Q: What is the target, and where does the binder sit?

A: It is an ArsR/SmtB family transcription factor from Mycobacteriales. The site is mostly helical and largely hydrophobic, with some polar and charged side chains.

Q: Here is the target: MDTPRSSVFDALADPTRREILLVLSVGELSVGDIADHISGLGRTTISSHLRILRMAGLVKERREGRYRRYSVDPAPALQLVEFMTHVYKDSLQELTAAAVPAEADREAGSQAV

And the starting 75-residue minibinder: MSKKEKKELKLFLKILEAASKIIKRYLKGGESSEKDRKILKKLIKLLREAEEEDDELLDFARSIVTAVAIILNSQ

Modelled complex:
Amino acid sequence: MDTPRSSVFDALADPTRREILLVLSVGELSVGDIADHISGLGRTTISSHLRILRMAGLVKERREGRYRRYSVDPAPALQLVEFMTHVYKDSLQELTAAAVPAEADREAGSQAV
Amino acid sequence: MSKKEKKELKLFLKILEAASKIIKRYLKGGESSEKDRKILKKLIKLLREAEEEDDELLDFARSIVTAVAIILNSQ
Repeated sequence: MDTPRSSVFDALADPTRREILLVLSVGELSVGDIADHISGLGRTTISSHLRILRMAGLVKERREGRYRRYSVDPAPALQLVEFMTHVYKDSLQELTAAAVPAEADREAGSQAV
Repeated sequence: MSKKEKKELKLFLKILEAASKIIKRYLKGGESSEKDRKILKKLIKLLREAEEEDDELLDFARSIVTAVAIILNSQ
């Protein structure tokens, strides 16, 4: 199955970049702070990933004295989810129709995920 | 598509459906809710069960779950 690719999707396709984003989602952090949360990654590697995330628009950089601080911009992530929902609209409708429910007929709560 | 690929597509589409519902609530001016955070935790667990990392649809699913998490955490 072919899906469209975007710079946001490519930036999110790396497990290290996903972990960095999750760490950043709770607040503005320096590279050192991020490194403290993710064992086994050096500051140079984190800085390279942050550059990719910033070019994709997922992260903003703010200079504060000699430090650089990073925060998440959720707007491109929101656009990605909306885009993927649109691309798969027909498949999602088929899934919902097929999931009409032998299972839910037995228990109304079996779909409570 | 193989049987494996059909199962992975179904999982991806369920994840995308869940993400869409969470995002619709967020866009209607909603805060993240305890229900939406529970849904996110379940999605993470489902993706952990599919530990094989060689699959483009599973990578899409992981990207979608990350996107939802950063949206919900960024209020």

How do they meet?

A: The binder's first helix lies along the target stretch from Leu78 to Thr96, while its third reaches target Leu12, Arg18, Leu21 and their neighbours. Every structure and effect on binding here is a computational prediction rather than a measurement. Each trial edits the parent, the best binder so far.

Q: If we make K24M, do we lose affinity?

A: Yes, predicted affinity falls. Binder Lys24, in the first helix, has no steady target contact, and with methionine the complex cannot be placed reliably. The contacts offer no explanation.

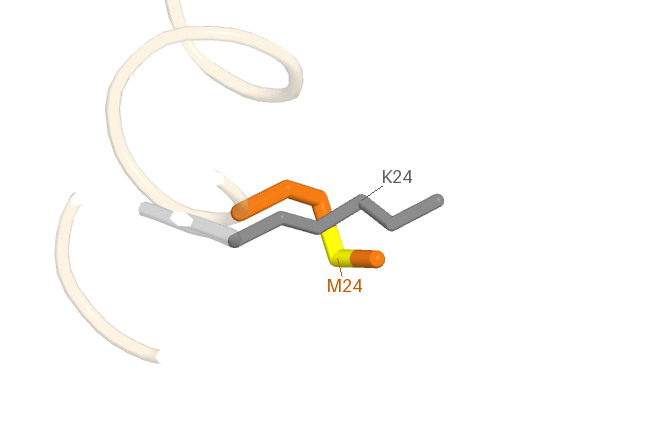
K24M, with no target residue near enough to draw; close-ups show old side chains gray, new ones orange and target residues blue. Dashes in these pictures mark polar contacts in a single prediction; only those that persist from model to model count as bonds in the text.

Q: Does the I23A variant lose affinity?

A: No, it is predicted to gain, and becomes the parent. Binder Ile23 rests against target Leu78 and Val81, which alanine only grazes. However, binder Ala19 now meets Val81, and binder Tyr26 reaches Pro74 and Leu78. Less bulk may let the first helix settle better, although binder Lys14 loses target Leu95 and binder Asn73 its hydrogen bond to Ser25.

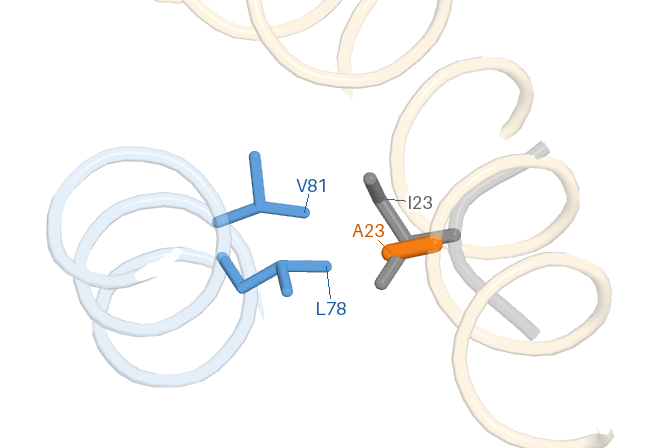
I23A beside target Leu78 and Val81, with the old binder overlaid on the new pose.

Q: Is L13Q a favourable change?

A: No, it is predicted to be unfavourable. Binder Leu13, in the first helix, nestles against target Tyr88, Ser91 and Leu92. Glutamine keeps only Leu92, and its polar amide probably suits this greasy surface poorly.

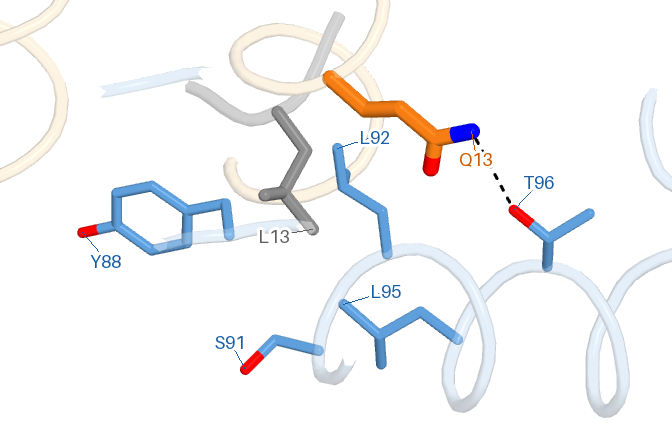
L13Q among target Tyr88, Ser91 and Leu92.

Q: Would ordering L27K give me a better binder?

A: No, an equivalent one is expected, so the parent stays. Like binder Leu27, lysine touches target Leu78, and it adds a salt bridge to Glu82. The cost of pulling charges from water may offset that pairing.

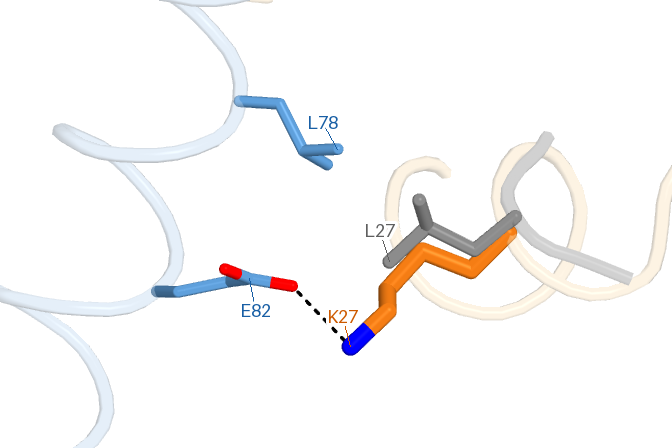
L27K near target Leu78 and Glu82.

Q: What is your best estimate of how R62L affects binding?

A: It weakens it greatly, by this estimate. Binder Arg62, in the third helix, lies against target Arg18. Leucine keeps that contact and removes the like-charge pairing, while binder Arg48 gains a salt bridge to target Glu19. These contacts don't explain the drop; perhaps a purely nonpolar group is poorly suited beside Arg18.

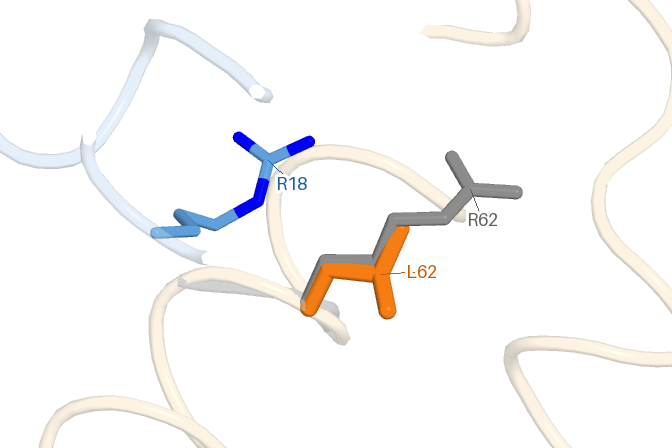
R62L beside target Arg18, with the old binder overlaid on the new pose.

Q: If we make F60E, do we lose affinity?

A: No, we are predicted to gain it, and this edit joins I23A in the parent. Binder Phe60, in the third helix, leans on target Phe9 and Met84, whereas glutamate merely brushes Met84 and Tyr88. Giving up hydrophobic contact usually costs something, so the contacts leave this gain unexplained.

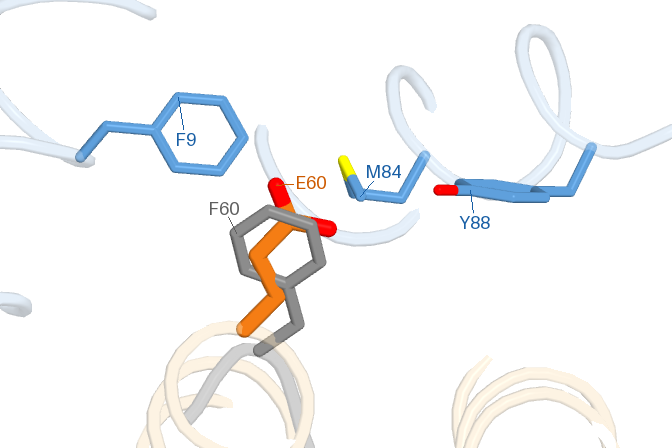
F60E near target Phe9, Met84 and Tyr88.

Q: Does the I70T variant lose affinity?

A: Yes, the predicted loss is large. Binder Ile70, in the third helix, fits among target Leu21, Val72, Pro74 and Ala77. Smaller, more polar threonine lets go of Pro74 and Ala77, probably leaving a hydrophobic pocket underfilled.

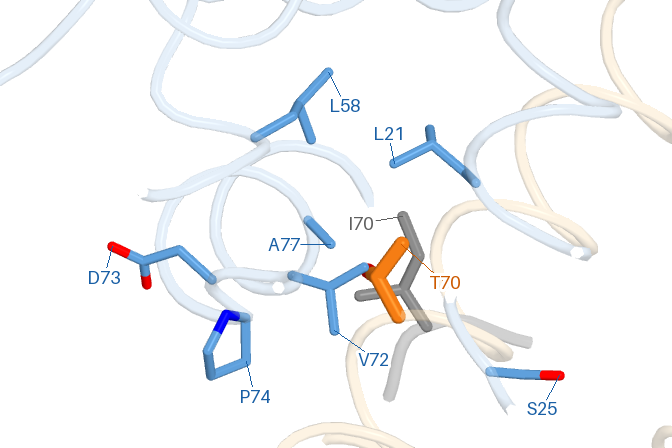
I70T among target Leu21, Val72, Pro74 and Ala77.

Q: Could you say whether L13K favours binding?

A: It is unfavourable in the prediction. Lysine retains target Leu92 but gives up leucine's contacts with Tyr88 and Ser91. It hydrogen-bonds to target Thr96, while binder Glu17 loses its bond to that residue. This exchange apparently cannot replace the lost packing.

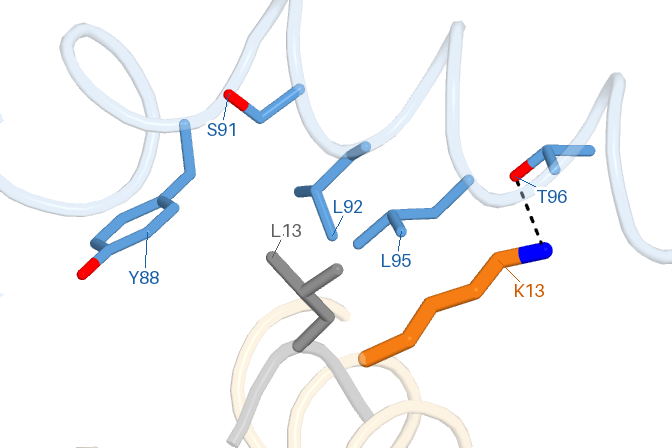
L13K near target Tyr88, Ser91, Leu92 and Thr96.

Q: Would A23V give me a better binder?

A: No, a comparable one is expected, and alanine stays. Valine sits more firmly against target Leu78 and Val81, but binder Ala19 loses Val81. There seems to be room here for valine, while the larger isoleucine fits less well.

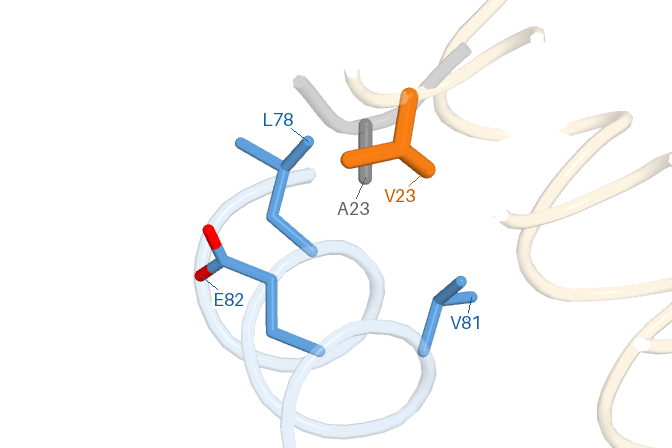
A23V beside target Leu78 and Val81.

Q: Does L13V strengthen, weaken or preserve binding?

A: It weakens predicted binding sharply. Valine touches target Leu92 and Leu95 but misses Tyr88 and Ser91. Being hydrophobic appears insufficient: valine has less reach than leucine, and its branching close to the backbone is less suited to a helix.

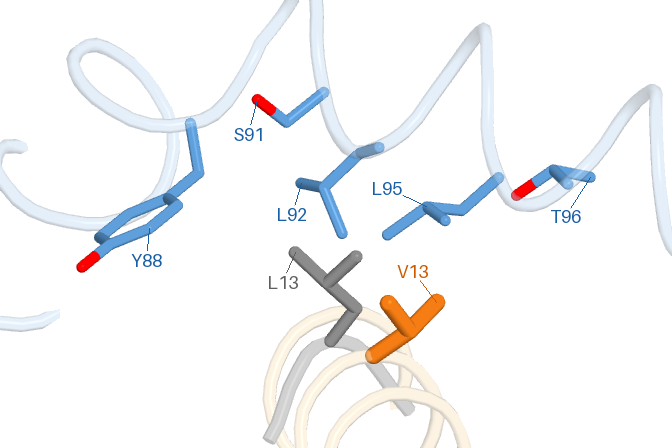
L13V among target Tyr88, Ser91, Leu92 and Leu95.

Q: If we make L13Q on the parent carrying F60E, do we lose affinity?

A: Yes, computed affinity falls. Glutamine loses target Tyr88 and Ser91 and scarcely reaches Leu92. Binder Glu60 gains a hydrogen bond to Tyr88, but that apparently does not compensate.

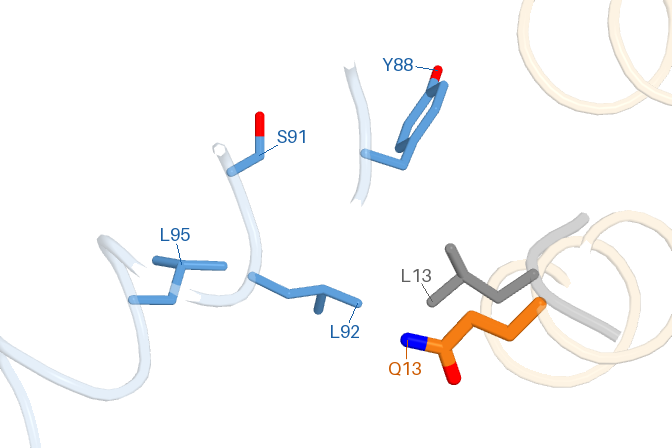
L13Q near target Tyr88, Ser91, Leu92 and Leu95.

Q: Does the A69T variant lose affinity?

A: No, it gains predicted affinity and is carried forward. Binder Ala69, in the third helix, only skims target Leu22 and Ser25. Threonine settles against Leu22, as does binder Thr66, and binder Asp59 forms a salt bridge with target Arg18. The modest extra bulk may seat this helix more snugly.

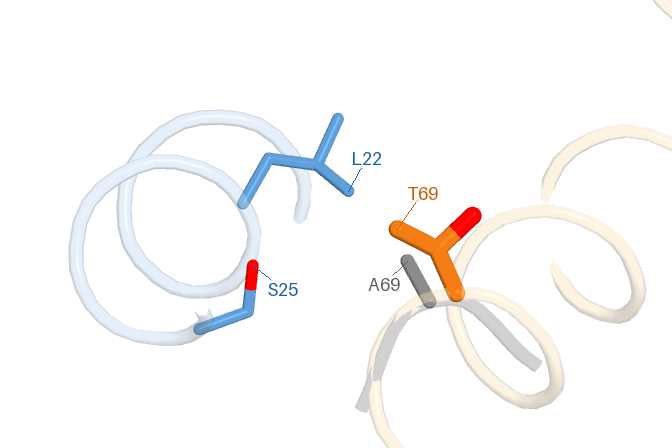
A69T beside target Leu22 and Ser25.

Q: With Thr69 in place, is L13Q favourable?

A: No, it is again predicted to be unfavourable. Leucine's hold on target Tyr88, Ser91 and Leu92 gives way to glancing contact with Ser91, Leu92 and Leu95. The salt bridge between binder Asp59 and target Arg18 also disappears.

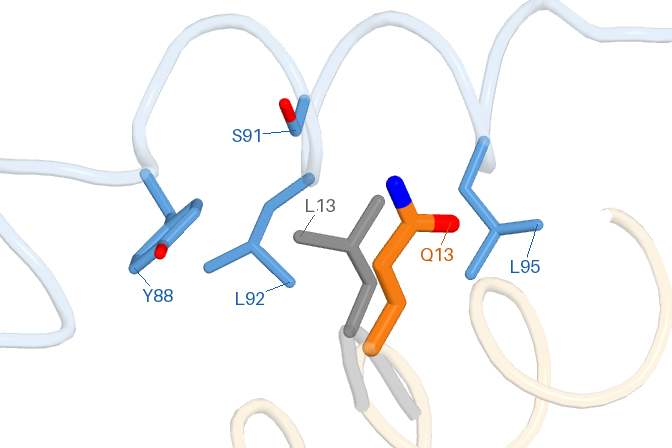
L13Q beside target Tyr88, Ser91, Leu92 and Leu95.

Q: Would ordering S20Y get me a better binder?

A: No, the prediction is about the same, so serine stays. Binder Ser20, in the first helix, touches target Thr85. So does tyrosine, whose large ring finds no further partner.

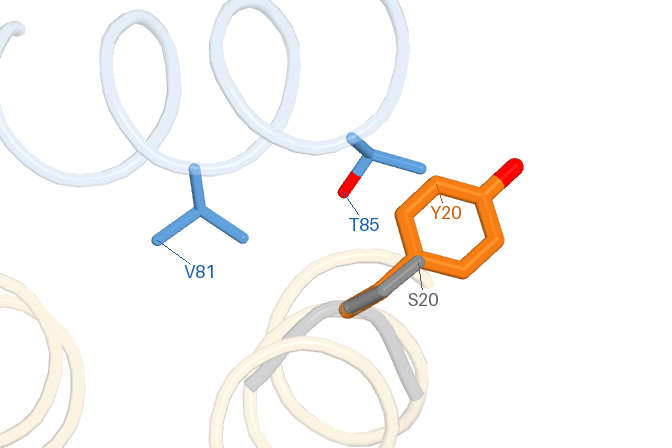
S20Y near target Val81 and Thr85.

Q: What is your estimate for R62Q?

A: Binding is preserved, by this estimate, and the parent is unchanged. Glutamine lies against target Arg18 as binder Arg62 does. Given leucine's result, polarity seems to matter here more than positive charge.

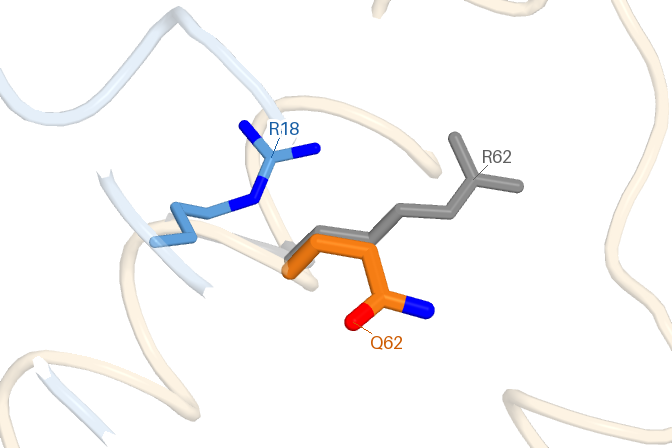
R62Q beside target Arg18.

Q: If we make T69M, do we lose affinity?

A: Yes, predicted affinity drops. Methionine keeps threonine's contact with target Leu22, but binder Asp59 loses its salt bridge to Arg18, even as binder Arg48 pairs with target Glu19. The longer side chain may shift the helix's seating.

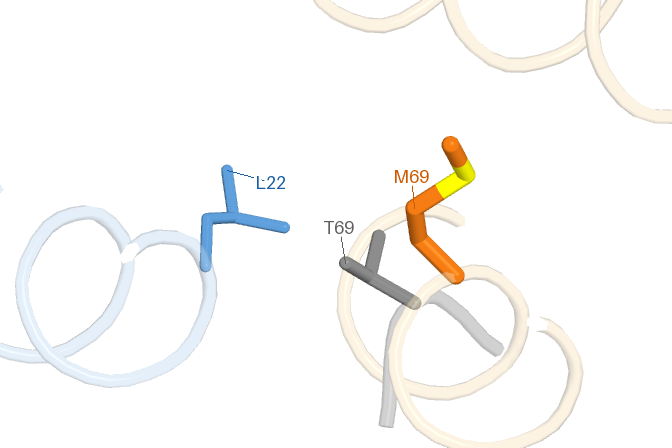
T69M beside target Leu22, with the old binder overlaid on the new pose.

Q: Which design is best overall?

A: I23A+F60E+A69T, predicted to bind far better than the starting design, with a confidently modelled interface. Its sequence is: MSKKEKKELKLFLKILEAASKIAKRYLKGGESSEKDRKILKKLIKLLREAEEEDDELLDEARSIVTAVTIILNSQ

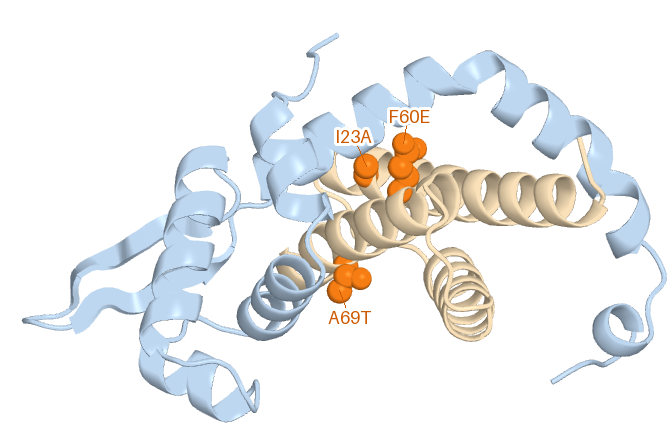
The final complex, with the target pale blue, the binder pale orange and the side chains changed from the start as orange spheres.

Q: What does this target want from a binder?

A: The predictions favour well-fitted hydrophobic side chains on both contacting helices. Binder Leu13 covers target Tyr88, Ser91 and Leu92, with binder Leu16 alongside, while binder Ile70 fills the pocket by target Leu21 and Val72. Untested binder Thr66, Ser63 and Asn73 add packing and hydrogen bonds.

Elsewhere on the binder, they favour alanine or valine at 23, glutamate over phenylalanine at 60, polar arginine or glutamine at 62, and compact threonine at 69. Tyrosine at 20 and lysine at 27 are tolerated without gain.

They argue against glutamine, lysine or valine at 13, threonine at 70, leucine at 62, and methionine at 24 or 69. An added salt bridge or a larger side chain does not by itself improve predicted binding.